Editing an antibody Fv against human RBM12

The target was human RNA-binding protein 12 (RBM12): FCVYLKGLPFEAENKHVIDFFKKLDIVEDSIYIAYGPNGKATGEGFVEFRNEADYKAALCRHKQYMGNRFIQVHPITK

The starting Fv, numbered sequentially along each chain, was: VH: QVQLVQSGAEVKKPGASVKVSCKASGYTFTSYYMNWVRQAPRQGLEWMGMINPSGGDTYLNQKFKDRVTMTRDTSTSTVYMELSSLRSEDTAVYYCARSYWDTDEYYFDYWGQGTLVTVSS VL: DIVMTQTPLSLSVTPGQPASISCRSSQSLLYSDGETYFYWYLHKPGQPPQLLIYEVSNRFSGVPDRFSGSGSGTDFTLKISRVEAEDVGVYYCMQSIELPYTFGGGTKVEIK

Here is the predicted structure of the unmutated complex.
């Protein structure tokens, strides 16, 4: 039960992802934030949920804000 | 049809507060963010903030953060913007505007008629 | 905050002639989804602002095809192929990639 994230702020950390999905049963060790060759975040990330109900609730947070940036939450098709 | 109808013009003294309403009709109220944008005389447009009517979460322009409160009443499909500690530079027309946010789009598709707020001593 | 800079500040155009308005952003408006969160609005006298162009080049419903948008990254252009009397007003660019949303300073279009 995995989603990928777009639009993460340059300064995003695992704690910001946890807070964005608070009240959901997130697999904290699964949090991945992509960085480019310059060391800056690309805005992409990945996170896993422990159950289907929380995964569906996570998809409903699509276009809510983390700091100044709206976050896109997309299902993973694999 | 989508319609946003705002409350009438207001005249206030410096230091007072004003509360402007925006009543929505013709769509599912809780599915779209509502924004507030103002225009002072001879000035451009300025975004003040927005509210998600579904949960009531607000996102405010830092310039106004300590003086602006945005609320909503889902039973009447109405959004409110309250600006406190008014100054003469707050004299402006205040607009509500609905955000369209389906898929990859995010813009103000419908606007209210505007509410003139005049702050004078 | 993302600064949006419009040029020119005003245009006086003979009816039927073309007009062009530029907008430059202080940061790229390209989001990680491949979309560019850039918009044009028209504020006609006595009316609320109205959307003309969304996501750089898409005309909003009811907008005549004499309006066209182009650009990418930080540089954007609105063109009016033949200016008509109803096109009078102040044109604003806007970005929605990042809070606070910001508008350009406006370009006043008049008929001479």

All structures and outcomes described here are computed predictions, untested by experiment.

The first design carried VL Q27E + V56G, in CDR-L1 and CDR-L2. Its parent, the starting Fv, could not be placed reliably on the target, so the old residues had no assignable contacts. Predicted binding was essentially unchanged. The pose remained uncertain, and neither edit was kept.

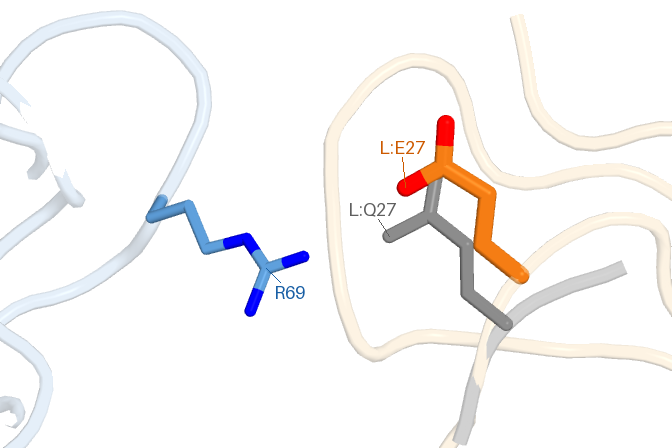
VL Q27E is shown with target R69, with the old side chain in gray, the new one in orange and the target in blue. Each close-up shows one of several predicted models, with close polar atoms joined by dashes; the description keeps to bonds found in a majority of the models.

VL Y37W + E98W put tryptophans into CDR-L1 and CDR-L3, again at positions whose contacts were unknown. This design was a poorer predicted binder and was dropped. It had no reliable pose either, so the cost could not be traced to the added bulk, the lost charge or either edit alone.

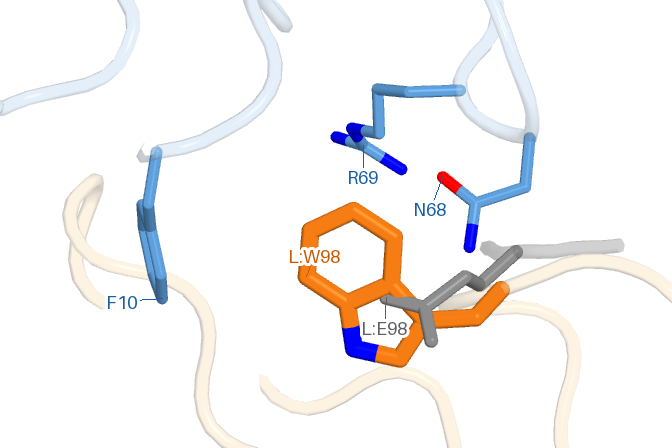
VL E98W is shown with target F10, N68 and R69.

VL Q27E was then made alone, replacing a glutamine with no known partner by an acid of similar size. Expected affinity stayed about level. The glutamate grazed target R69, apparently too lightly for the opposite charges to matter, and the starting Fv remained the parent.

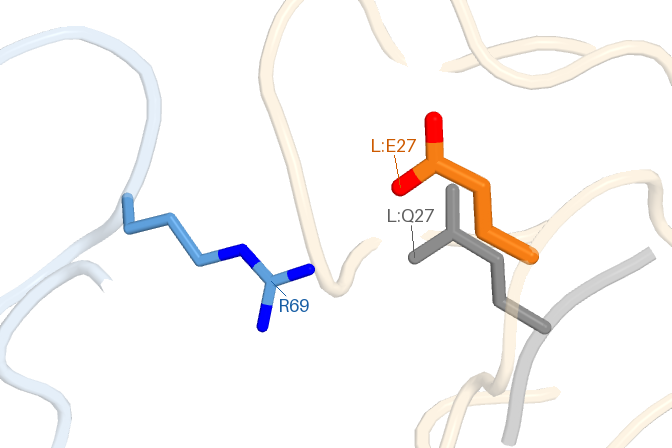
VL Q27E is shown with target R69.

VH Y59R + Y100G replaced tyrosines in CDR-H2 and CDR-H3, neither with defined contacts in the parent. The pair was expected to enhance affinity, and this design became the parent. VH R59 lay against target Y65 and hydrogen-bonded to its backbone, a role suited to arginine's long stem and hydrogen-donating tip. VH G100 made no lasting contact, though removing a ring may have given CDR-H3 room to settle. Either edit, or both, could have produced the gain.

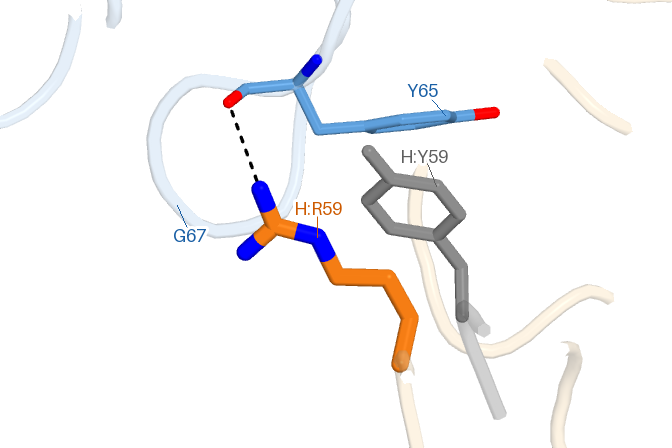
VH Y59R is shown with target Y65 and G67.

Next came VL Q27E + S32T in CDR-L1, where Q27 brushed target R69 and S32 hydrogen-bonded to target Q72. The edits were expected neither to help nor to hurt and were set aside. VL E27 formed a salt bridge with target R69, while VL T32, still bearing a hydroxyl, kept the serine's bond and added a backbone hydrogen bond to target K6. VL Y101 also settled against target Y65. Extra contacts thus did not guarantee a better prediction.

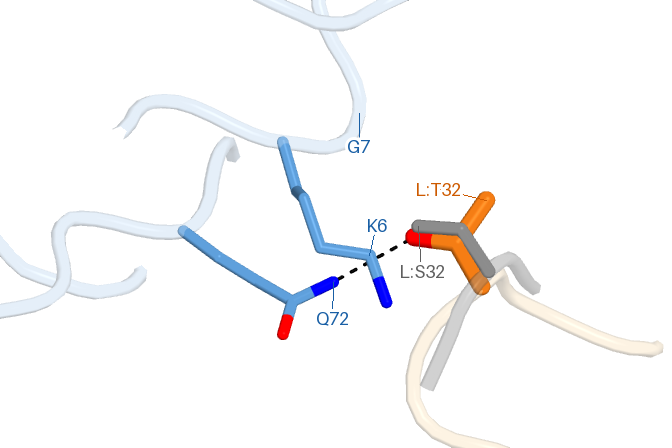
VL S32T is shown with target K6, G7 and Q72.

VH G55E + D57E + E105S changed two CDR-H2 residues and one in CDR-H3, none in steady contact with the target. Predicted affinity hardly moved, and the parent stayed. VH E55 made a salt bridge with target K23, and VH E57 just reached target K22. Elsewhere, the bridges from VH D104 to target K63 and from VL E98 to target R69 disappeared, as did the packing of VL Y31 against target G7. Gains and losses may have cancelled.

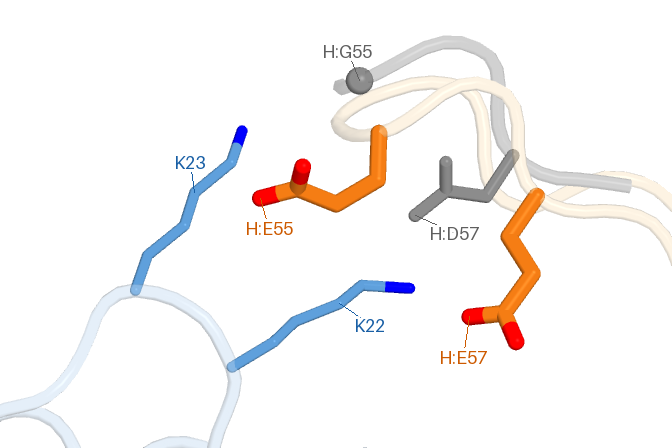
VH G55E + D57E is shown with target K22 and K23.

VH N52Q lengthened a CDR-H2 amide that had no stable target partner. The design was about equal to the parent as a predicted binder and was not kept. The glutamine skimmed target Q64, and VL E98 gained packing against target R69, but these additions seemed to count for little.

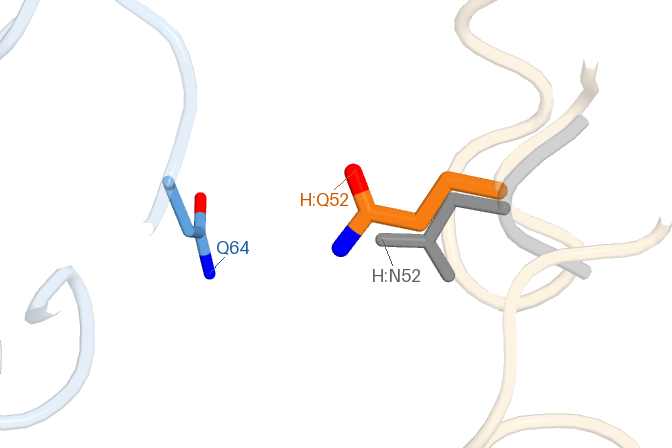
VH N52Q is shown with target Q64.

The next design combined VH L60Y + VH D104G + VL Q27E. In the parent, framework residue VH L60 did not engage the target, VH D104 in CDR-H3 formed a salt bridge with target K63, and VL Q27 lightly touched target R69. The combination was expected to help slightly, and all three edits were carried forward. VH G104 now hydrogen-bonded to target K63 through its backbone, and VH W101 gained a backbone hydrogen bond to target Q64. VH Y60 found no partner, and VL E27 only grazed target R69. Glycine's flexibility may have let the loop fit well enough to offset the lost bridge, although its effect was not isolated.

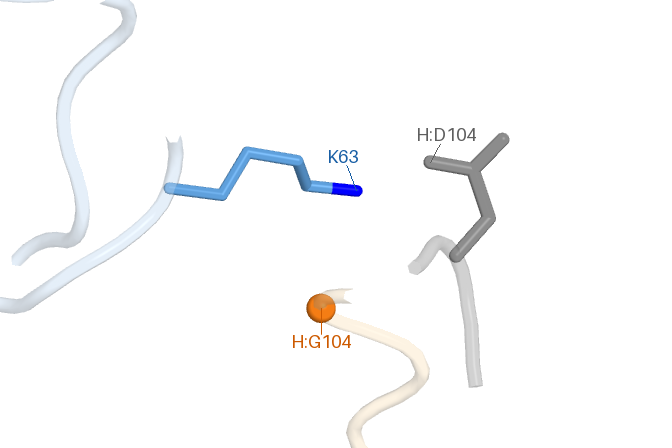
VH D104G is shown with target K63, with the old binder laid onto the new pose.

VH N52Q + VL V56G altered the second CDR of each chain, at residues without persistent target contacts. This was probably a poorer predicted binder, and it was discarded. Neither new residue engaged the target. VH G104 lost its bond to target K63, although VH Y106 and VL D33 gained packing against that lysine and VH D57 bridged to target K22. Since VH N52Q alone had been neutral in an earlier parent, losing the valine's support for its loop was one possible cause, but the contacts did not settle this.

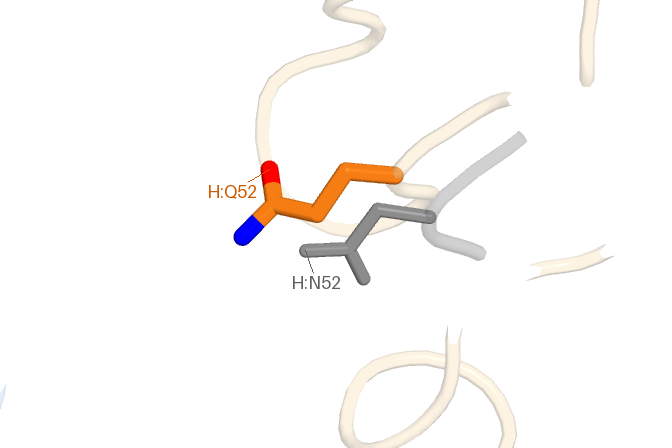
VH N52Q is shown with no target residue near enough to draw.

VH G55E + VH Y60L + VL F60A put an acid in CDR-H2, restored the framework leucine and trimmed a ring from CDR-L2. None of the outgoing residues touched the target consistently. The result was a better predicted binder and became the parent. VH E55 made only glancing contact with target K23, and the other two positions still had no steady partner. Attraction between the acid and the lysine may have contributed, but so faint a contact did not explain the gain, which belonged to the edits as a set.

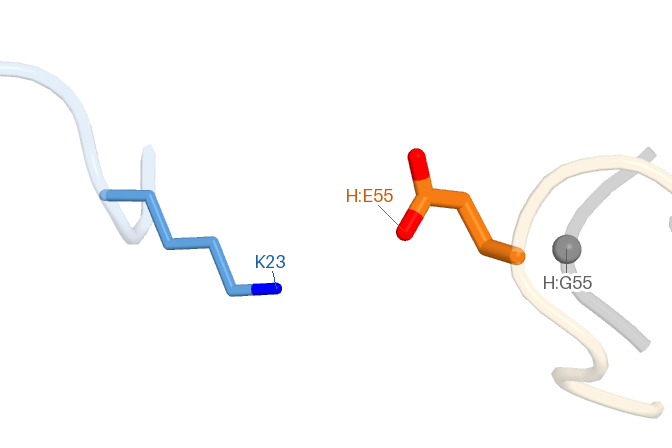
VH G55E is shown with target K23.

VH N52Q + VL S32T followed, with VH N52 still unengaged and VL S32 bonded to target Q72. Modelled affinity was much the same, so the edits were left behind. VL T32 again kept that bond and added a backbone hydrogen bond to target K6. Perhaps offsetting this, packing was lost between VH Y33 and target Y65, and from VL I97 and E98 to target R69.

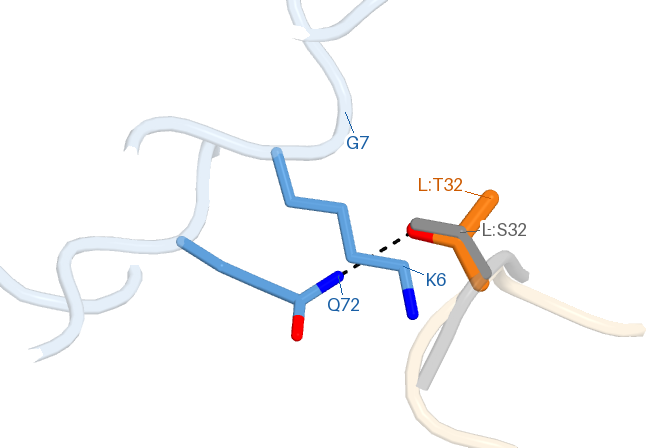
VL S32T is shown with target K6, G7 and Q72.

VH D57E + VL S32T paired the same change to the serine that bonded target Q72 with a longer acid at a CDR-H2 position lacking steady contacts. No real change in affinity was predicted, and the parent was retained. VL T32 held the bond, VH E57 found no partner, and VL E98 gained packing against target N68. However, VH Y33 and W101 lost hydrogen bonds to target Q64, and VH Y33 came away from target Y65. Across these designs, either small hydroxyl side chain appeared adequate at VL 32.

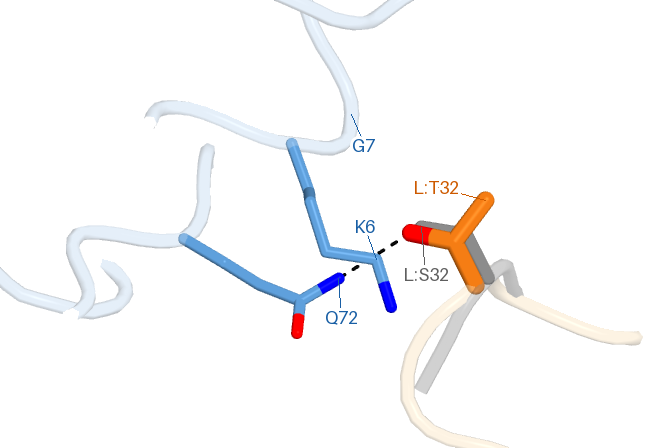
VL S32T is shown beside target K6, G7 and Q72.

VL E55L exchanged a CDR-L2 acid that had no regular target contact for a hydrophobic residue. The edit was predicted to be neutral and was not adopted. The leucine did not engage the target either. VH W101 lost its hydrogen bonding and packing with target Q64, while VH Y106 gained packing against target K63, possibly in compensation.

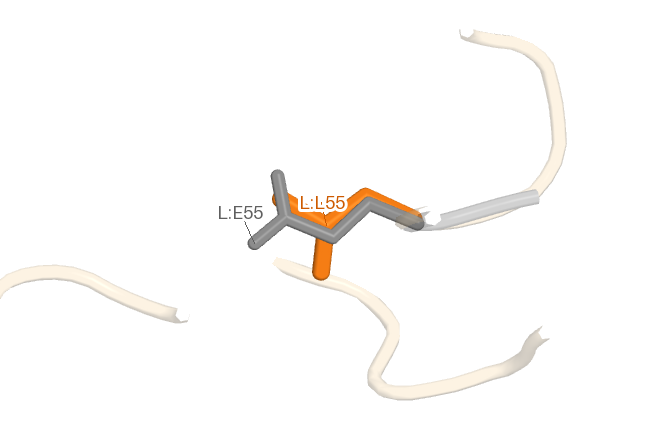
VL E55L is shown with no target residue close enough to include.

VL Y101S removed a CDR-L3 tyrosine that hydrogen-bonded to target Y65. Expected affinity remained close to that of the parent, which stayed in place. The short serine lost the contact, and VH Y33 and W101 lost their hydrogen bonds to target Q64. Meanwhile VH E55 bridged to target K23, VH Y106 leaned on target K63, and VL E98 met target N68. The tyrosine's bond seemed dispensable, at least when other contacts could shift.

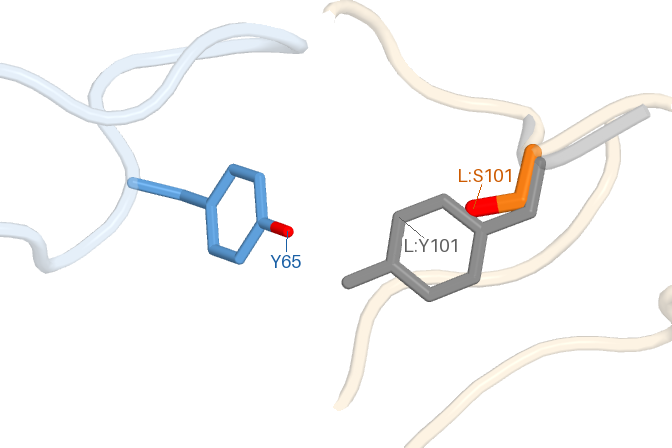
VL Y101S is shown with target Y65.

VH D57E + L60Y revisited a CDR-H2 residue and a framework residue, both without stable target contacts. This design was a comparable predicted binder and was not taken forward. Neither replacement gained a partner. Hydrogen bonds from VH Y33 and W101 to target Q64 were lost, along with that from VH R59 to the backbone of target Y65. The contacts did not explain why this cost so little.

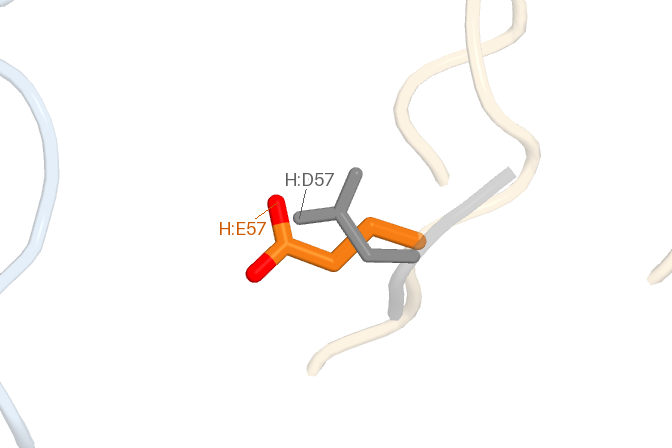
VH D57E is shown with no target residue within drawing range.

The best design overall carried VH G55E + Y59R + Y100G + D104G and VL Q27E + F60A. It was a far better predicted binder than the starting Fv, with an interface modelled at moderate confidence. Its sequence was: VH: QVQLVQSGAEVKKPGASVKVSCKASGYTFTSYYMNWVRQAPRQGLEWMGMINPSEGDTRLNQKFKDRVTMTRDTSTSTVYMELSSLRSEDTAVYYCARSGWDTGEYYFDYWGQGTLVTVSS VL: DIVMTQTPLSLSVTPGQPASISCRSSESLLYSDGETYFYWYLHKPGQPPQLLIYEVSNRASGVPDRFSGSGSGTDFTLKISRVEAEDVGVYYCMQSIELPYTFGGGTKVEIK

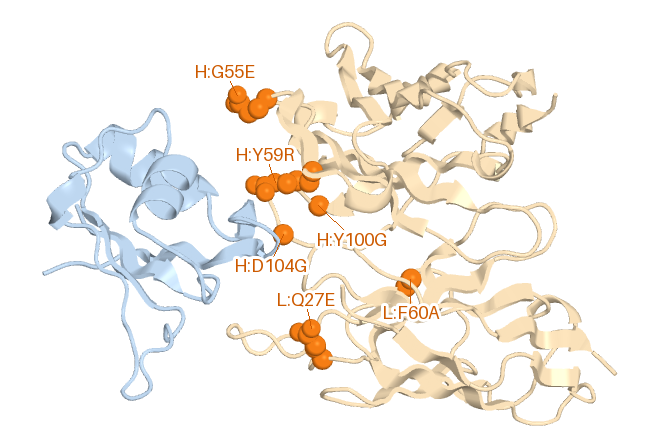
The whole final complex is shown with the target in pale blue, the binder in pale orange and the side chains that differ from the start as orange spheres.

Against this target, the predictions favored a binder that covered the strand residues Y65 and F70 with aromatic or long side chains and offered polar partners to their neighbors. Target Y65 was surrounded by VH Y33, M50, R59 and Y106 and VL L99, with the arginine also bonding to the backbone of target Y65 and G67. Target F70 was met by the tyrosines VH Y106, VL Y31 and VL Y37. Acids at VL 33 and 98 paired with target K63 and R69, respectively, a small hydroxyl at VL 32 served target Q72, and VH W101 lay against target Q64. Many of these roles were read from the pose alone.

The favored combinations included arginine at VH 59 with glycine at VH 100 and, alongside other edits, glycine at VH 104 and glutamate at VH 55. The predictions argued against paired tryptophans at VL 37 and 98, and probably against VH N52Q + VL V56G. They gave little reason to pursue conservative swaps or an extra salt bridge at the rim for its own sake, since new contacts there often came with losses elsewhere.